The target is the elongation factor SelB fourth winged-helix domain-containing protein from Clostridia.

Target sequence: MLKTRILEKNCYEEAKKLIYDYIKKNGSITAAQWRDLLNTSRKYAVALLENFDSIKLTKRIDDKRVLQD

Starting nanobody, numbered sequentially along the chain: QVKLEESGGGLVQAGGSLRLSCAASERTFNRHNVAWFRQAPGAEREFVAVISKSGDSTYYADSVKGRFTISRDNAKVTVYLQMNNLKREDTAVYFCAVIVVRESGDYISVKLYWGQGTQVTVSS

Structure prediction before any mutation:
Amino acid sequence: MLKTRILEKNCYEEAKKLIYDYIKKNGSITAAQWRDLLNTSRKYAVALLENFDSIKLTKRIDDKRVLQD
Amino acid sequence: QVKLEESGGGLVQAGGSLRLSCAASERTFNRHNVAWFRQAPGAEREFVAVISKSGDSTYYADSVKGRFTISRDNAKVTVYLQMNNLKREDTAVYFCAVIVVRESGDYISVKLYWGQGTQVTVSS
């Protein structure tokens, strides 16, 4: 599995706010929706989602991510 | 370095319509997804809608589905938000943002470039 990391702290924080704003309003996000929102490959989109899971921003439930309380 | 300008805001009665525009200074705008957000006084900014660079894919917040339509005209380097059946709760400053993503090997960066915002006020 390829690893992807974010180079700049400000860009990472913007990605976190973007996914937060989306999920807060829509309840959940799929990997495909996240990929399309960013206009990037599945590789990079999933790598960010896995990072967000690891820091407990998001939680994977089946094919979706929700915000983790 | 994309410079964005929103326009089309104003005062409208409930049930009315407005069309917002987000115009860019550079054609590189056409290579990126564009989103609308809004922020009411004392509230957090919230997602409204996003459109893919080609215009083929759109996503909306549940609160605006069926009433708002995002579209783009890449020849005019402009994204639009058509807002129909407006309600008092739609009152907010509306911002457009370009979502710029760069990939390099193992790295990804996400940056949003924001317009100045345009006020939408819905009266009874």

Nothing here is measured in the lab: every structure and every effect is a computational prediction.

The first trial puts threonine in place of Val101 in the nanobody's CDR3, and is computed to be favorable. Valine rests against target Leu38, whereas threonine forms a hydrogen bond to that residue's backbone. The two side chains are nearly the same shape, so the hydroxyl probably supplies the gain. Although binder Ala61 loses contact with target Lys25, this design becomes the running best.

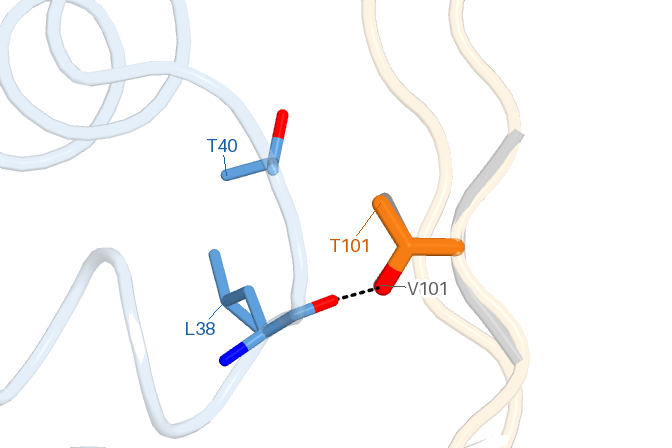
Threonine in place of Val101 near target Leu38 and Thr40, with the old side chain in gray, the new one in orange and target residues in blue. The close-ups each come from a single predicted structure, whose polar contacts are dashed; the text follows the consensus of the predictions, so the two can differ.

Isoleucine in place of Leu112, also in CDR3, is computed to be strongly unfavorable. Leucine lies against target Leu18 and bonds through its backbone to target Glu14. With isoleucine, the nanobody cannot be placed reliably on the target, so there are no new contacts to interpret. Leu112 stays.

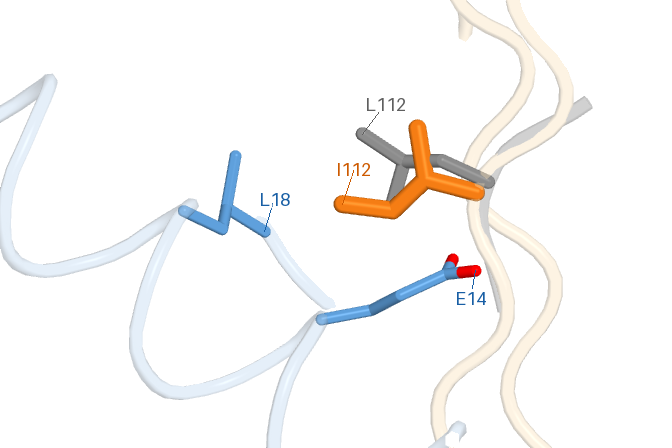
Isoleucine in place of Leu112, with target Glu14 and Leu18.

With tryptophan in place of Lys53 in CDR2, the computed effect is favorable. Both side chains only graze target Asn39, so the local contacts do not explain the improvement. Elsewhere, binder Ala61 regains its contact with target Lys25. Trp53 joins Thr101 in the running best.

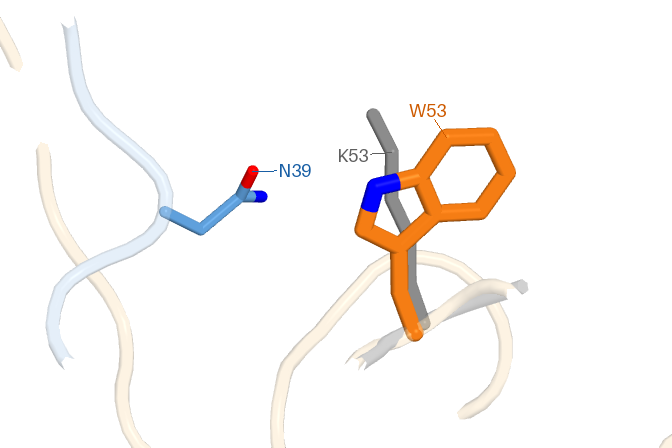
Tryptophan in place of Lys53, with target Asn39.

The next trial, isoleucine in place of Val110 in CDR3, is computed to be highly unfavorable and is dropped. Either residue sits against target Ala15 and Leu38. Binder Asp106 gains a backbone hydrogen bond with target Arg5, while binder Glu44 loses its hydrogen bond to target Tyr20. Valine may already fill this hydrophobic site, leaving no room for another carbon.

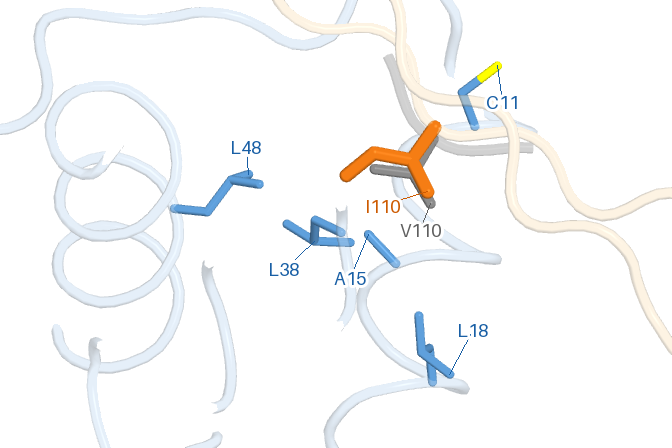
Isoleucine in place of Val110, among target Cys11, Ala15, Leu18, Leu38 and Leu48.

In CDR1, histidine in place of Asn33 is computed to be very unfavorable. The asparagine forms hydrogen bonds to the backbone of target Asp36 and Leu37, whereas histidine yields no dependable model of the complex. Its ring can also form hydrogen bonds, but perhaps not with the geometry of the smaller amide. Asn33 is retained.

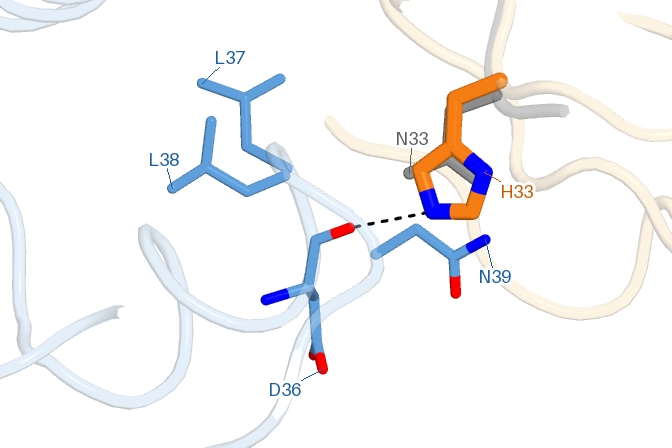
Histidine in place of Asn33, beside target Asp36, Leu37, Leu38 and Asn39.

Leucine in place of Asn33 is likewise computed to be strongly unfavorable, again leaving the binding arrangement uncertain. Leucine is close to asparagine in shape, but its side chain cannot bond to the target backbone. Together, the two mutations suggest that this position needs both compactness and a well-placed polar group. The running best is unchanged.

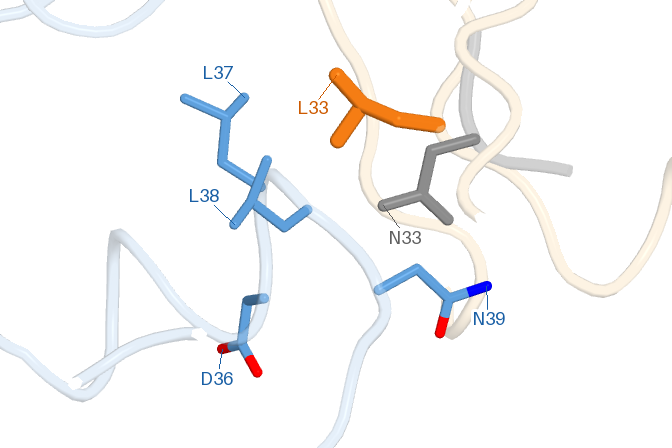
Leucine in place of Asn33, beside target Asp36, Leu37, Leu38 and Asn39.

Aspartate in place of Ser104 in CDR3 is computed to be essentially neutral. Each residue makes only glancing contact with target Tyr44, so the added charge appears to find neither a partner nor an obstacle. The mutation is not carried forward.

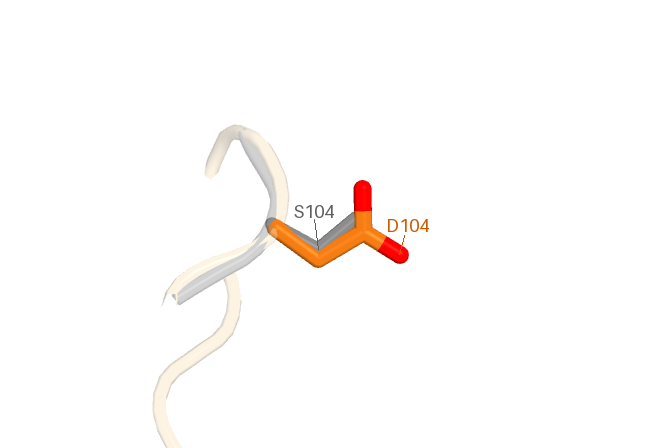
Aspartate in place of Ser104, with no target residue near enough to be drawn.

For threonine in place of Ser57 in CDR2, the computed outcome is favorable. Serine scarcely reaches target Asp36, while threonine packs against it, plausibly helped by the added methyl group. Binder Asp62, in the framework, also settles against target Asn26. The running best now carries Trp53, Thr57 and Thr101.

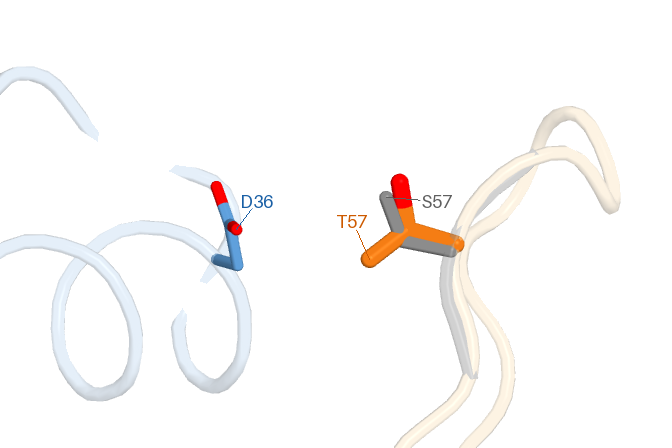
Threonine in place of Ser57, with target Asp36.

Valine in place of Thr101, which restores the starting residue, is computed to be unfavorable. The hydrogen bond to the backbone of target Leu38 gives way to simple packing against that residue. This mirrors the first trial and supports a role for the hydroxyl even with both CDR2 mutations present. Thr101 is kept.

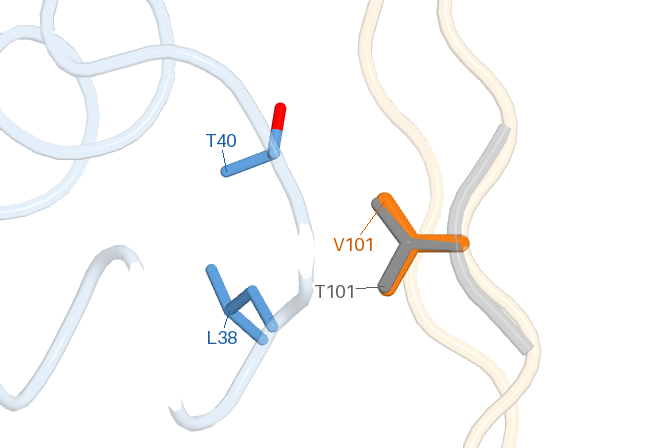
Valine in place of Thr101, with target Leu38 and Thr40.

Arginine in place of Lys111 in CDR3 makes little computed difference. Lysine lies along target Glu14 and forms a salt bridge with it; arginine instead pairs with target Glu8 and touches Cys11. Elsewhere, binder Arg38 approaches the similarly charged target Lys25. One ion pair seems to substitute for the other without net benefit, and the running best keeps lysine.

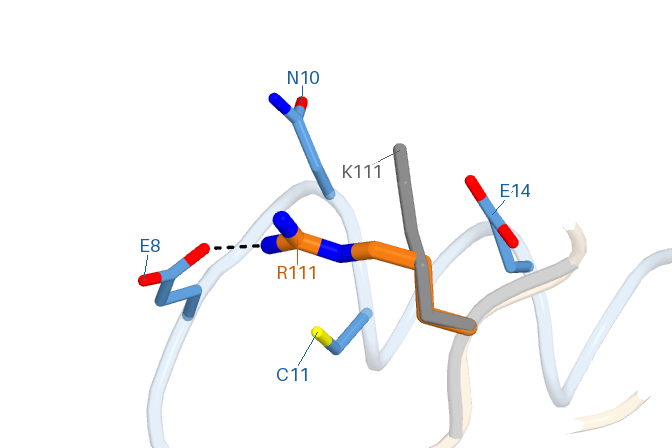
Arginine in place of Lys111, near target Glu8, Asn10, Cys11 and Glu14.

Placing tyrosine in place of Ile99 in CDR3 is computed to be markedly unfavorable. Isoleucine makes a hydrophobic contact with target Leu18, but the tyrosine variant has no trustworthy predicted position on the target. A long, rigid ring ending in a hydroxyl may fit poorly against this nonpolar helical surface. Ile99 remains.

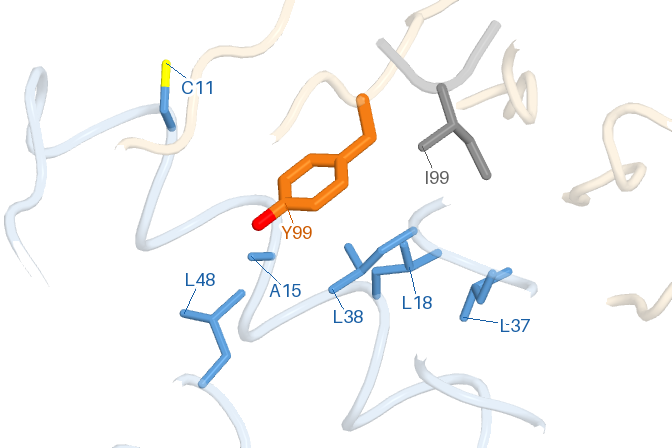
Tyrosine in place of Ile99, among target Cys11, Ala15, Leu18, Leu37, Leu38 and Leu48.

Alanine in place of Leu112 is computed to be highly unfavorable and is set aside. The backbone hydrogen bond to target Glu14 becomes a packing contact, and other contacts shift. Binder Asn33 now touches target Asn39, and binder Ile99 reaches target Leu37 and Leu38. Meanwhile, binder Thr57, Asp62 and Ser109 part from target Asp36, Asn26 and Cys11, respectively. Such scattered changes suggest that leucine helps set how the nanobody is seated.

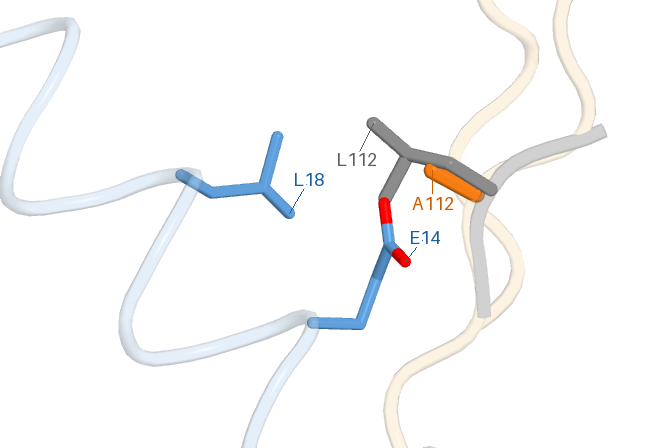
Alanine in place of Leu112, with target Glu14 and Leu18.

The trial of aspartate in place of Thr101 gives a strongly unfavorable computed result. Threonine bonds to the backbone of target Leu38, while aspartate leaves the complex poorly defined. A carboxylate cannot donate a hydrogen bond as a hydroxyl can and is costly to bury, which may explain why it fares worse than valine. The running best retains Thr101.

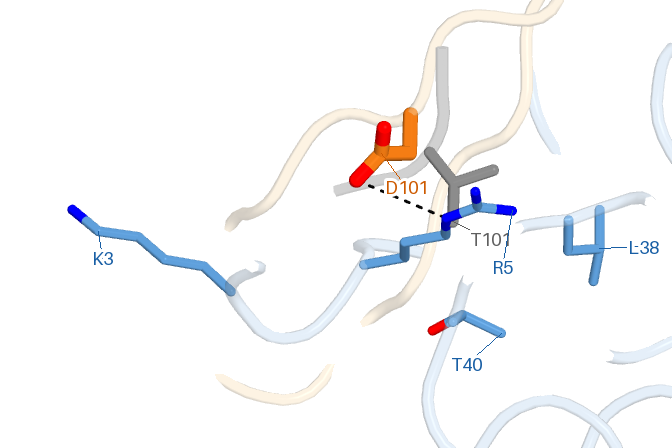
Aspartate in place of Thr101, near target Lys3, Arg5, Leu38 and Thr40.

With leucine in place of Tyr107 in CDR3, the effect is computed to be about neutral. Leucine preserves the packing against target Arg5 and Leu7 but gives up tyrosine's hydrogen bond to Arg5. Neighboring binder Ile108 gains a backbone hydrogen bond with target Leu7, which may compensate. The aromatic ring appears dispensable, but the mutation is not adopted.

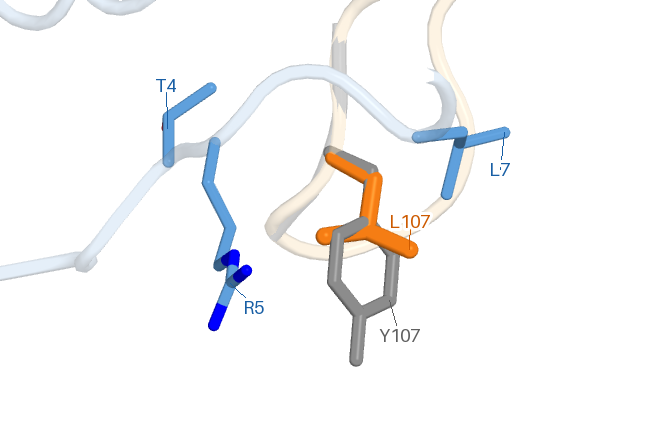
Leucine in place of Tyr107, with target Thr4, Arg5 and Leu7.

Leucine in place of Val110 is computed to be very unfavorable. It still meets target Ala15 and Leu38, but binder Ile99 loses contact with target Leu18. As with isoleucine at this position, the extra bulk may disturb a close fit despite suitable hydrophobic chemistry. Val110 stays.

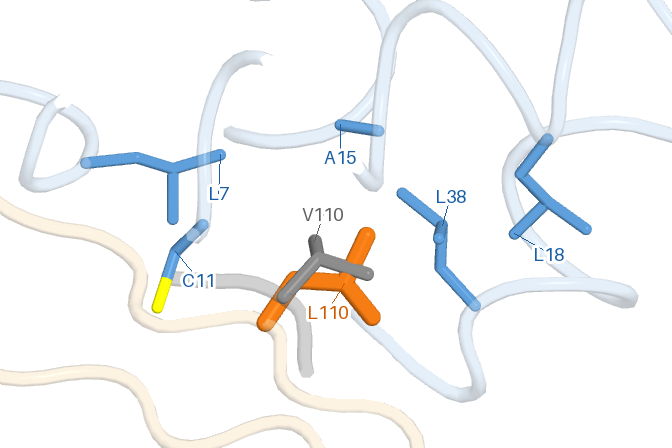
Leucine in place of Val110, among target Leu7, Cys11, Ala15, Leu18 and Leu38.

Phenylalanine in place of Leu112 is computed to be strongly unfavorable and is not kept. It preserves the backbone hydrogen bond to target Glu14 and adds packing against Glu14 and Leu18. However, binder Ile99 separates from target Leu18, binder Ser109 leaves target Cys11, and binder Lys111 loses its salt bridge with Glu14. Since smaller, larger and differently branched residues all fare poorly here, leucine's particular shape probably supports the surrounding loop.

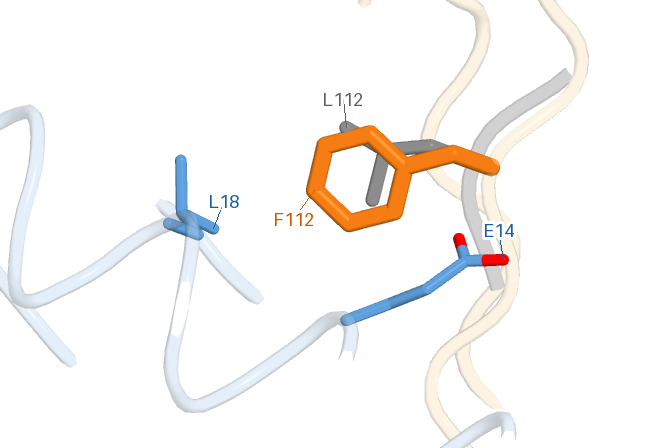
Phenylalanine in place of Leu112, with target Glu14 and Leu18.

The overall best design combines tryptophan in place of Lys53, threonine in place of Ser57 and threonine in place of Val101. It is computed to be far more favorable than the starting nanobody, and its interface is predicted with confidence.

Final sequence: QVKLEESGGGLVQAGGSLRLSCAASERTFNRHNVAWFRQAPGAEREFVAVISWSGDTTYYADSVKGRFTISRDNAKVTVYLQMNNLKREDTAVYFCAVIVTRESGDYISVKLYWGQGTQVTVSS

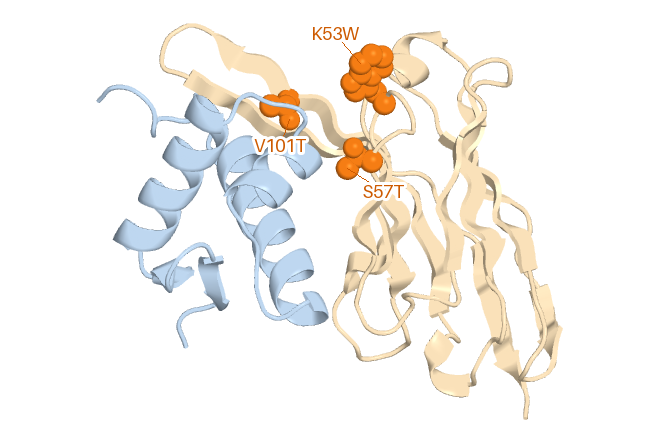
The whole final complex, with the target in pale blue, the nanobody in pale orange and side chains that differ from the start as orange spheres.

For this target, the predictions favor closely fitted aliphatic side chains against the helical surface formed by its Ala15, Leu18 and Leu38. In the binder, these are Ile99 and Val110, with Leu112 alongside, its backbone bonded to target Glu14. They also favor small, uncharged hydrogen-bonding residues facing the target backbone from Asp36 to Leu38, namely Asn33 and Thr101. In CDR2, threonine at 57 improves the modelled contact with target Asp36, and tryptophan at 53 is preferred for reasons that remain unclear.

Other predicted contacts are present but untested by mutation. Binder Ile108 pairs with the backbone of target Arg5 and packs against Tyr44 and Leu48. In the framework, Phe37 and Phe47 cover the target helix bearing Leu18, Asp21 and Tyr22, while Glu44 and Glu46 form salt bridges with target Lys24 and Lys25.

Binder positions 104, 107 and 111 are more forgiving, accepting aspartate, leucine and arginine, respectively. The predictions argue against extra bulk at 99 or 110, any departure in size or branching at 112, a negative charge at 101, and loss of the amide at 33.